The target is a WAP domain-containing protein from Caenorhabditis, and the sequence shown may be just one domain of it. The site combines a lysine-bearing loop, neighboring strands and a helical surface with aromatic and polar side chains.

Target sequence: MFAEDYCPGGWNVMRKGDDTPQTCDAMGGIKCQKPYSCVHSRCGMDFCCAHTYKIEQWKRQQEIEADIKEAEMEDDEL

The binder is an antibody Fv, with heavy-chain (HC) and light-chain (LC) variable domains.

Starting binder: VH: QVQLQESGAEVMKPGASVKISCKATGYNFLMDDMEWMKQRPGGGLEYIGEIDPLDGKIYYNEKFKGKATFTADTSSNTAYMQLSSLTSEDSAVYYCARENYNGSYWGQGTTLTVSS VL: DIELTQSPATLSVTPGDSVSLSCRASQSVYNWLHWYQQKSHEPPRLLIKYATTLASGIPSRFSGSGSGTDFTLSINSVETEDFGMYFCGQVYYNPNTFGGGTKLEIK

Structure prediction before any mutation:
């Protein structure tokens, strides 16, 4: 088992549906889903990591923007 | 209310440089990457690269290394792309864009024409 | 770079027809493929994210399917505002790449 700390302190690893950590490959060009970034860990593997605050702010902003798009779509008919 | 406003169309001579701006409003500029795309007439879209305005990390598509330079000004919420050593192959519409879970937001496009 | 091959290059249809647009990747991009619509003199607009998820504010007549290398955008009962260009784009590998597009035009 690799080190339990997949990401820098204060950051969270993205987890897949089976609760395993999401890997990436910065050198091989394999990316992460936003808002995560590909981070090289101390154990030599790359993981998709993001700071908790960034995740929460990003999610809140996505909800706001979804509501705005719904309203704008309805207004297009006028 | 998310808007990306690009600078206006440019007509340039070969060999010159141009700097295209992209001002972001309606979201926290620091929390998403800014991407840049090129679209030539009749051609498909090409991804130039992206900048993370929070820490300044940049990825350049290898095809555009040495051609494009990204910067971001967090005090004005504006991203910039400079294109150097212009040739006719650089004539295109350039977009800044921000893609996220709910959708993508693209600037209106900056048309660059490079002619002698 | 990942090549995305879209077919057909042009679809000529009458409003009310249902259509399917194809995008094939040169190697698996899993479900990390998006579909965009672009009308004349406008930037692209995201329709489908991650192969199958309808983007916010997009009408339900649009749907996406597929994974790996073969992807389909379907439009059930085309409306007049749907005519324009459609692109697929993959975001699994750097650099991101786009297909050459399918033009949806009125017959």
């Amino acid at each position: 088992m690799f080190a339990e700390d997949y990401c820098p302190g204060g950051w969270n690893v993205m987890r897949k549906g089976d609760d395993t950590p999401q890997t990436c490959d910065a050198m091989g060009g394999i990316k992460c889903q936003k808002p995560y970034s590909c981070v090289h860990s101390r154990c030599g593997m790359d993981f998709c990591c993001a700071h908790t605050y960034k995740i929460e702010q990003w999610k809140r902003q996505q909800e706001i923007e979804a509501d705005i798009k719904e309203a704008e779509m309805e207004d297009d008919e006028l | 209310q998310v808007q990306l406003q690009e600078s206006g169309a440019e007509v340039m001579k070969p060999g010159a440089s141009v700097k295209i701006s992209c001002k972001a409003t309606g979201y926290n500029f620091l929390m998403d990457d800014m991407e840049w795309m090129k679209q030539r007439p009749g051609g498909g879209l090409e991804y130039i690269g992206e900048i993370d305005p929070l820490d300044g990390k940049i990825y350049y598509n290898e095809k555009f290394k040495g051609k494009a330079t990204f910067t971001a000004d967090t005090s004005s919420n504006t991203a910039y792309m400079q294109l150097s050593s212009l040739t006719s192959e650089d004539s295109a519409v350039y977009y800044c864009a921000r893609e996220n879970y709910n959708g993508s937001y693209w600037g209106q496009g900056t048309t660059l024409t490079v002619s002698s | 770079d990942i090549e995305l091959t879209q077919s057909p290059a042009t679809l000529s249809v009458t409003p009310g027809d249902s259509v399917s647009l194809s995008c094939r990747a040169s190697q698996s991009v899993y479900n990390w493929l998006h579909w965009y619509q672009q009308k004349s003199h406008e930037p692209p607009r995201l329709l489908i994210k991650y192969a199958t998820t309808l983007a916010s504010g997009i009408p339900s007549r649009f749907s996406g399917s597929g994974s790996g290398t073969d992807f389909t955008l379907s439009i059930n009962s085309v409306e007049t505002e749907d005519f324009g260009m459609y692109f697929c784009g993959q975001v699994y590998y750097n650099p991101n790449t786009f297909g050459g597009g399918t033009k949806l035009e009125i017959k």

Numbering runs sequentially along each chain, and residues without an HC or LC prefix belong to the target. All structures here are modeled, so every binding effect is a prediction rather than a measurement.

At the start, acidic HC residues pair with K31, K34 and K54. HC CDR3 lies against W58, Q62 and E65 on the helix, while the LC holds the loop from G29 to Q33. Each round is compared with the parent sequence, meaning the best design so far.

## Round 1: HC 57 and LC 30

Do HC K57R and LC Y30R improve predicted binding to the target? Yes. HC R57 grazes S37, where the lysine had no stable contact, and LC position 30 has none before or after. The larger difference is a shift in pose: HC M31 meets Y53, HC L54 meets H51, and HC D33 forms a salt bridge with K54. Meanwhile HC V2, HC Y27 and HC D32 lose contacts with the helix. The new seating may explain the gain, though neither replacement can be credited alone. Both enter the parent sequence.

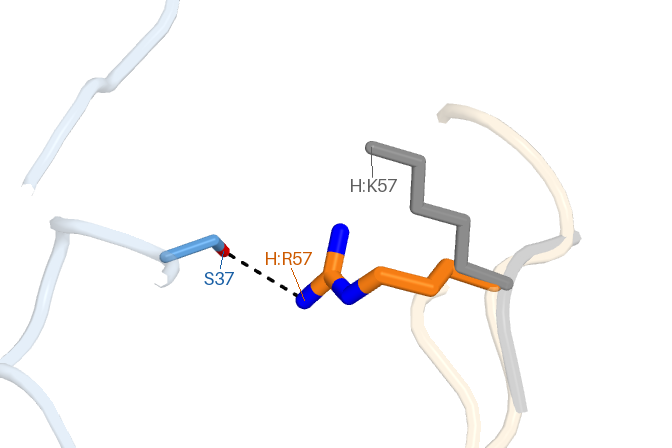
HC K57R near target S37, with the old binder overlaid on the new pose, the old side chain in gray, the new one in orange and target residues in blue. Throughout, dashed lines are the polar contacts of just the one model drawn; the text counts only contacts that most of the models share.

## Round 2: HC 30

Could HC L30V boost affinity for the target? No, binding likely stays level. Leucine and valine both only brush K54 from CDR1, so the shorter side chain seems to have little to lose. The parent sequence stays.

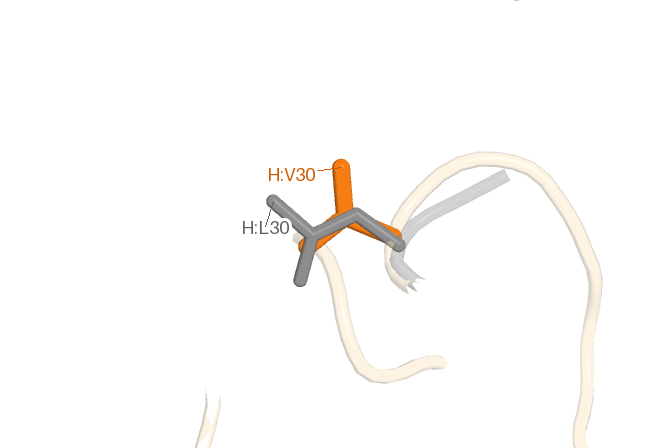
HC L30V, with no target residue near enough to be drawn.

## Round 3: HC 101

Is predicted binding enhanced by the HC Y101Q variant? No, it is essentially unaltered. The CDR3 tyrosine lies across W58, Q61, Q62 and E65, whereas glutamine keeps only W58. The pose shifts, bringing HC V2, HC Y27 and HC N28 onto the helix while separating HC D33 from K34 and HC L54 from H51. These gains and losses may roughly cancel. The replacement is not kept.

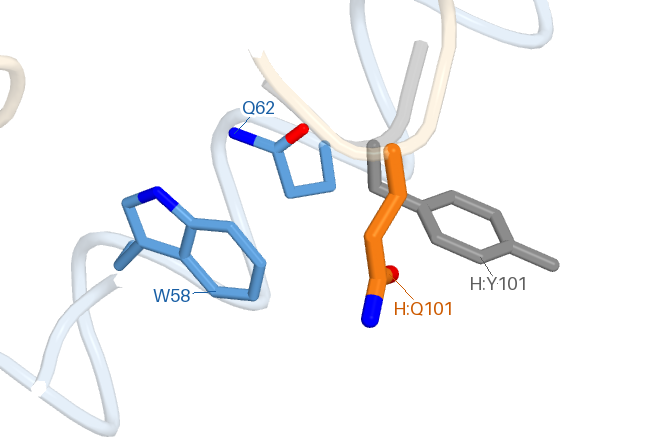
HC Y101Q beside target W58 and Q62, with the old binder overlaid on the new pose.

## Round 4: HC 34, 55, 101 and LC 53

Does a variant with HC M34I, HC D55S, HC Y101W and LC T53S at least match the parent sequence? Yes, and it is predicted to surpass it. HC S55 settles against W11, which aspartate only skimmed; a small neutral side chain may sit more easily beside that ring. HC W101 covers the same helix residues as tyrosine with a broader aromatic face. HC M31, through its backbone, and HC D32 gain hydrogen bonds to W58. HC position 34 and LC position 53 have no lasting target contact in either form. The replacements cannot be separated here, and all four carry forward.

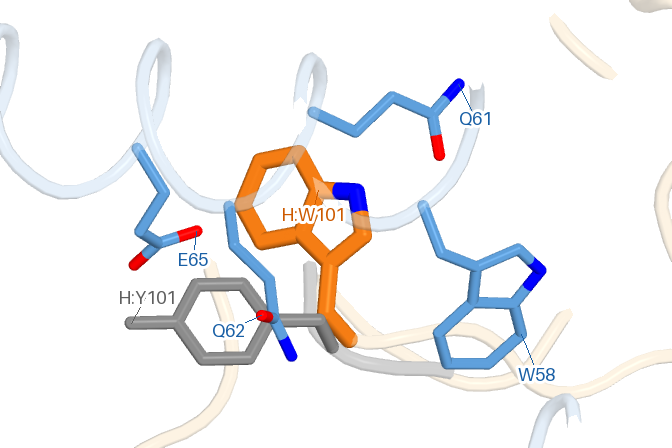
HC Y101W with target W58, Q61, Q62 and E65.

## Round 5: HC 54

If HC L54T is introduced, does predicted binding go down? Yes, it drops sharply. The CDR2 leucine rests against the rings of H51 and Y53, while threonine loses both and just reaches K54. Threonine is probably too short and polar to cover this patch. HC L54 stays.

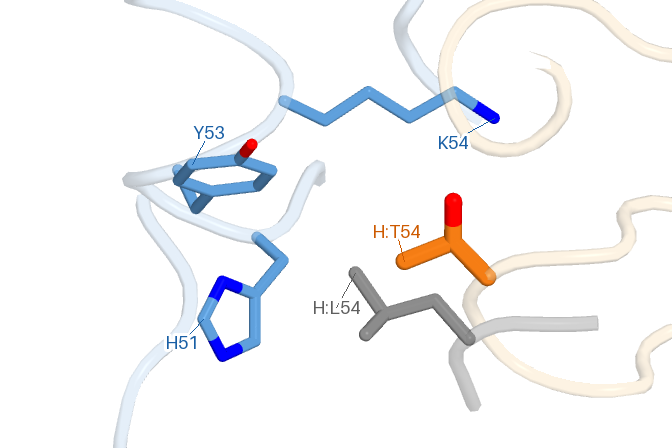
HC L54T with target H51, Y53 and K54.

## Round 6: HC 102 and LC 96

Do HC N102H and LC N96F strengthen or weaken the modeled complex? They weaken it greatly. In the parent sequence, HC N102 is at the fringe of E65 and LC N96 hydrogen-bonds to K31. The variant has no reliable placement, so its contacts cannot be read. Phenylalanine cannot accept the lysine's hydrogen bond, a plausible cause, but the histidine may contribute too. Neither is kept.

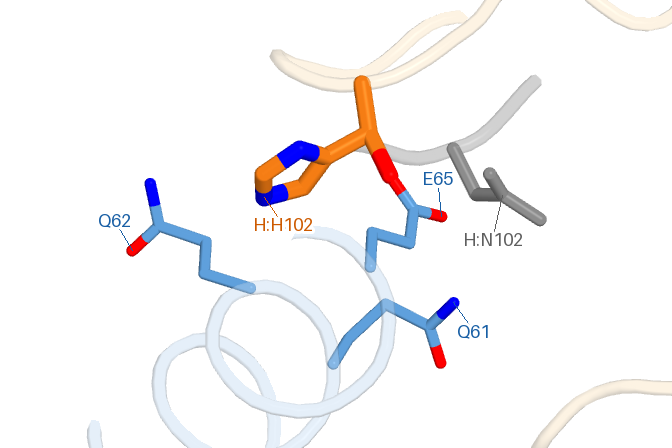
HC N102H with target Q61, Q62 and E65.

## Round 7: HC 50, 52, 55 and LC 96

Do HC E50R, HC D52E, HC S55M and LC N96D improve predicted binding? No, they make it much worse, and the binder's position becomes uncertain. The parent sequence pairs HC E50 with K31 and K34, and HC D52 with K54. Arginine at HC 50 would put positive charge among lysines, making it the leading suspect. The others lengthen the acid facing K54, add bulk by W11 and alter a partner of K31, so the cause is not isolated. All are dropped.

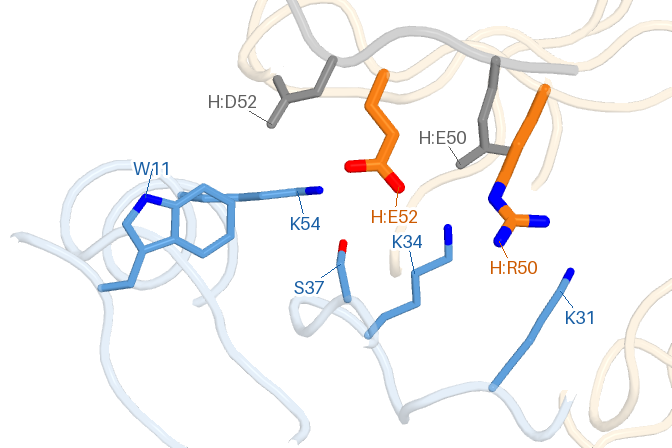
HC E50R and HC D52E with target W11, K31, K34, S37 and K54.

## Round 8: HC 34, 55, 57 and 101

Could HC I34M, HC S55D, HC R57K and HC W101Y boost affinity? No, they likely reduce it. These restore the starting HC. HC D55 leaves W11, HC Y101 keeps only W58, HC K57 lightly touches S37 and C38, and HC 34 remains out of contact. The pose moves, restoring some helix contacts, including the salt bridge from HC R98 to E65, but breaking the links from HC N28 to Y53, HC M31 to W58 and HC D33 to K34. The result supports the accepted HC replacements as a group, and they remain.

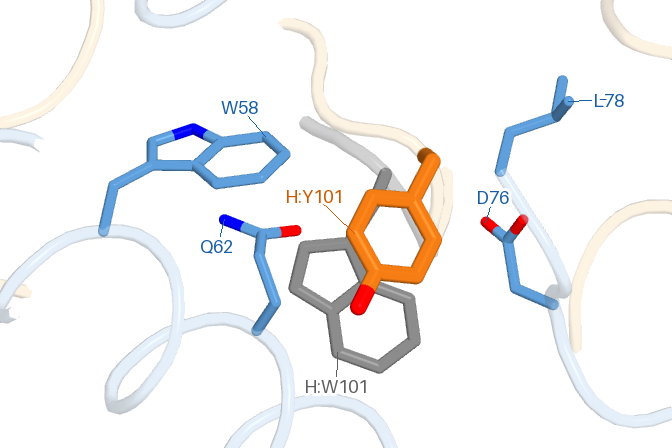
HC W101Y with target W58, Q62, D76 and L78, the old binder overlaid on the new pose.

## Round 9: LC 91, 93, 94 and 96

Is predicted binding enhanced by LC V91T, LC Y93F, LC N94Q and LC N96P together? No, it is greatly diminished, and no dependable pose emerges. In the parent sequence, LC V91 skims K31, LC Y93 rests on I30, LC N94 bonds backbone to backbone with G29, and both asparagines hydrogen-bond to K31. Proline removes a polar side chain and restricts the backbone, while glutamine lengthens the reach at LC 94. Either could upset this close fit. LC CDR3 stays unchanged.

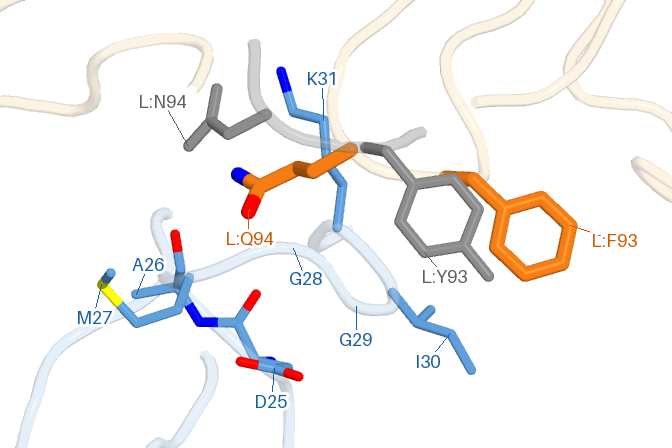
LC N94Q and LC Y93F beside target residues D25 through K31.

## Round 10: HC 54 and 102

Does a variant with HC L54Y and HC N102G hold its own against the parent sequence? No, it is predicted to fall far short. Tyrosine keeps contact with H51 and Y53 and adds a hydrogen bond to H51, while glycine, like asparagine, hardly reaches E65. Elsewhere, HC D33 and HC E50 lose their salt bridges with K34, and HC M31 its backbone bond to W58. The larger ring may displace its neighbors, or glycine may loosen CDR3. Neither carries forward.

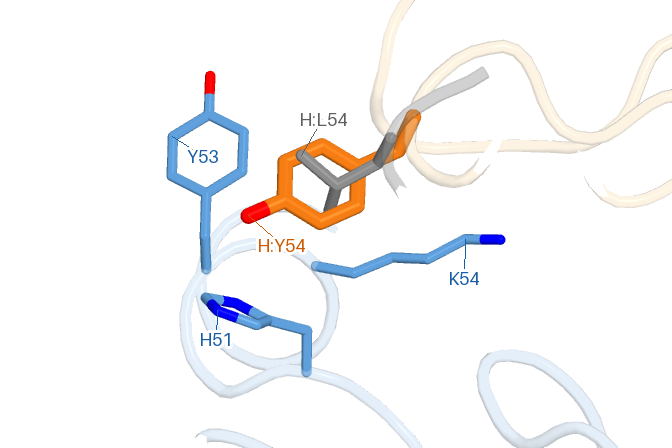
HC L54Y with target H51, Y53 and K54.

## Round 11: HC 57, 100, 101 and LC 32

With HC R57N, HC N100D, HC W101Y and LC W32F, does predicted binding go down? No, it holds about steady. HC N57 loses the faint S37 contact, HC D100 trades W58 for Q61, and LC F32 keeps C32 and Q33 but not K31. HC Y101 covers the same helix patch and adds a backbone hydrogen bond to Q61, and LC Y50 bonds to the K34 backbone. These gains may offset hydrogen bonds lost by HC N28, HC M31 and HC D32. The parent sequence stands.

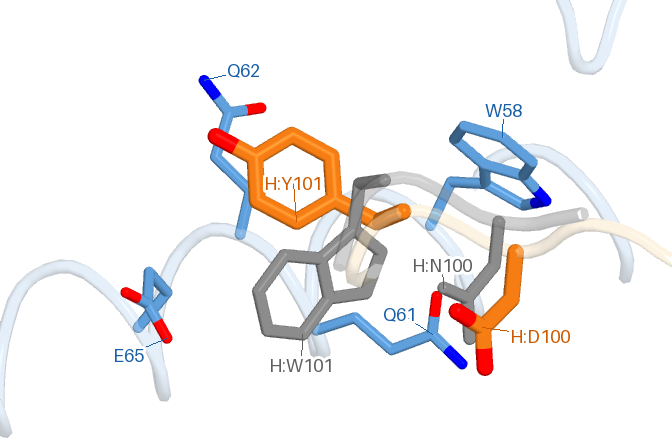
HC W101Y and HC N100D with target W58, Q61, Q62 and E65.

## Round 12: HC 58

Does HC I58L strengthen or weaken the modeled complex? It strengthens it. Neither side chain at this CDR2 position makes steady contact with the target, although HC W101 gains a hydrogen bond to E65. The effect is presumably indirect, and the contacts do not reveal how it arises. HC L58 joins the parent sequence.

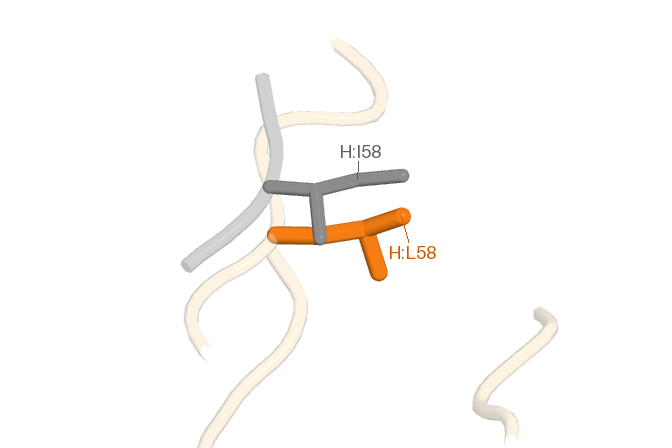
HC I58L, with no target residue within drawing range.

## Round 13: HC 52

Does HC D52A improve predicted binding? No, it makes it far worse and leaves no trustworthy pose. Alanine cannot form the aspartate's salt bridge with K54. Because this replacement comes alone, it is strong evidence for HC D52, probably through that charge pairing. The aspartate stays.

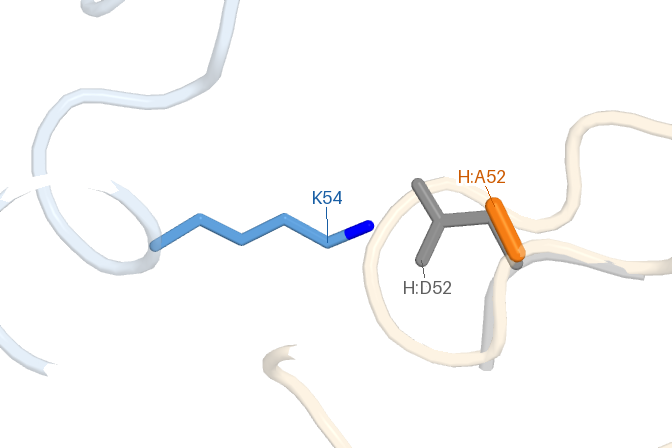
HC D52A near target K54, with the variant overlaid on the earlier design's pose.

## Round 14: HC 30, 100, 101 and LC 93

Could HC L30Y, HC N100M, HC W101E and LC Y93V boost affinity? No, they likely reduce it a great deal. HC Y30 retains Y53, and HC M100 adds Q61 to its W58 contact. However, HC E101 loses Q61 and E65, and its negative charge may repel the latter. LC V93 only brushes the loop where tyrosine rested on I30. HC N102 gains contact with E65, but HC M31 and HC D32 lose their hold on W58. Several losses may add up, and nothing is kept.

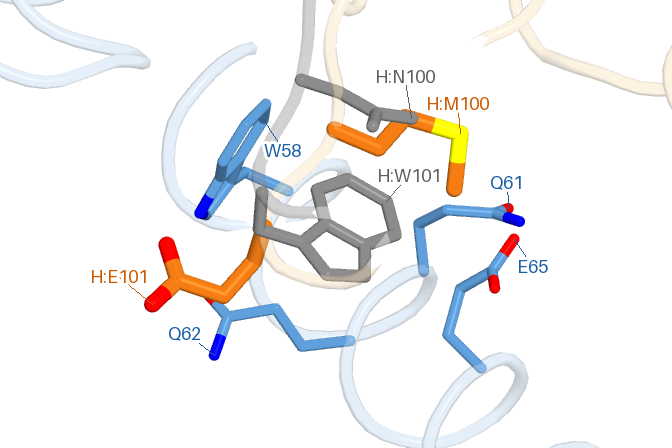
HC W101E and HC N100M with target W58, Q61, Q62 and E65.

## Round 15: HC 32, 35, 100 and 101

Is predicted binding enhanced by HC D32W, HC E35S, HC N100Y and HC W101L? No, it is severely diminished. HC W32 lies against Q57, W58 and Q61 but gives up the hydrogen bond to W58, and HC S35 loses the salt bridge with K34. HC Y100 still meets W58, the only contact HC L101 retains. HC M31 gains Y53 and K54 as HC N28 and HC L30 lose their helix contacts. Added bulk apparently fails to repay the lost polar bonds, and the variant is dropped.

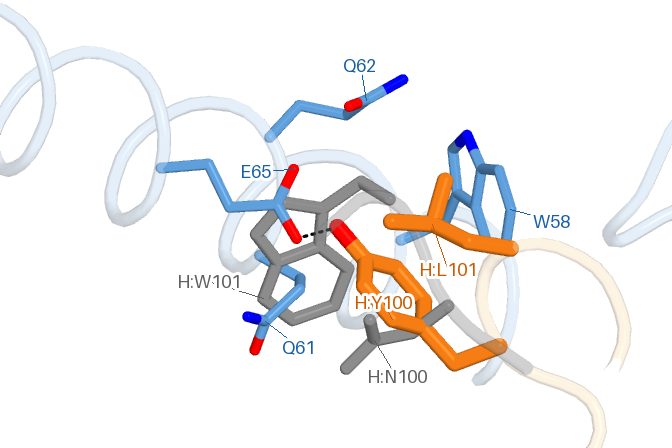
HC W101L and HC N100Y with target W58, Q61, Q62 and E65, the old binder overlaid on the new pose.

## The final design

The best design comes from round 12 and carries HC M34I, HC D55S, HC K57R, HC I58L, HC Y101W, LC Y30R and LC T53S. It is predicted to bind far better than the start, with moderate confidence in the modeled interface.

Final binder: VH: QVQLQESGAEVMKPGASVKISCKATGYNFLMDDIEWMKQRPGGGLEYIGEIDPLSGRLYYNEKFKGKATFTADTSSNTAYMQLSSLTSEDSAVYYCARENWNGSYWGQGTTLTVSS VL: DIELTQSPATLSVTPGDSVSLSCRASQSVRNWLHWYQQKSHEPPRLLIKYATSLASGIPSRFSGSGSGTDFTLSINSVETEDFGMYFCGQVYYNPNTFGGGTKLEIK

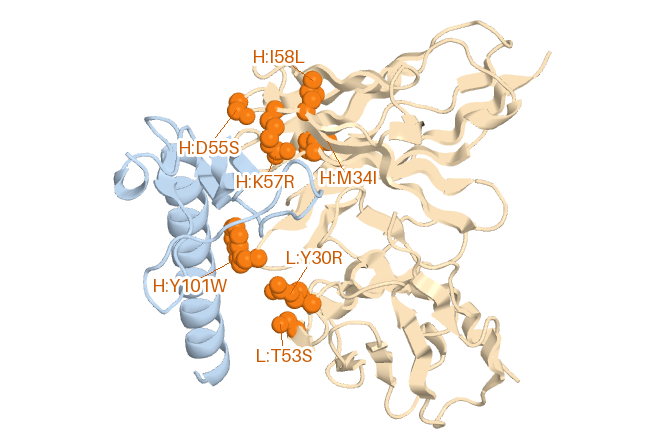
The whole final complex, with the target in pale blue, the binder in pale orange and side chains that differ from the start as orange spheres.

## What this target wants

The predictions favor acidic partners for the target's lysines: HC D52 for K54, HC E50 for K31 and K34, and HC D33 and HC E35 around K34. They also favor leucine at HC 54 against H51 and Y53. HC D52 and HC L54 have the clearest support, since replacing either alone causes a large predicted loss.

On the helix, the best design has HC D32 bonding to W58 and tryptophan at HC 101 spanning W58 to E65, though glutamine matches tyrosine there in an earlier background. It also places a small neutral HC S55 by W11 and keeps leucine at HC 58, which helps without direct contact. At the target loop, the models favor an aromatic LC Y93 on I30 and the polar LC N94 and LC N96 beside K31, although these are tested only in groups.

The predictions argue against removing or reversing the acidic charges, putting threonine at HC 54, disturbing the LC CDR3 asparagines, or gaining a local contact at the cost of the salt bridges to K34.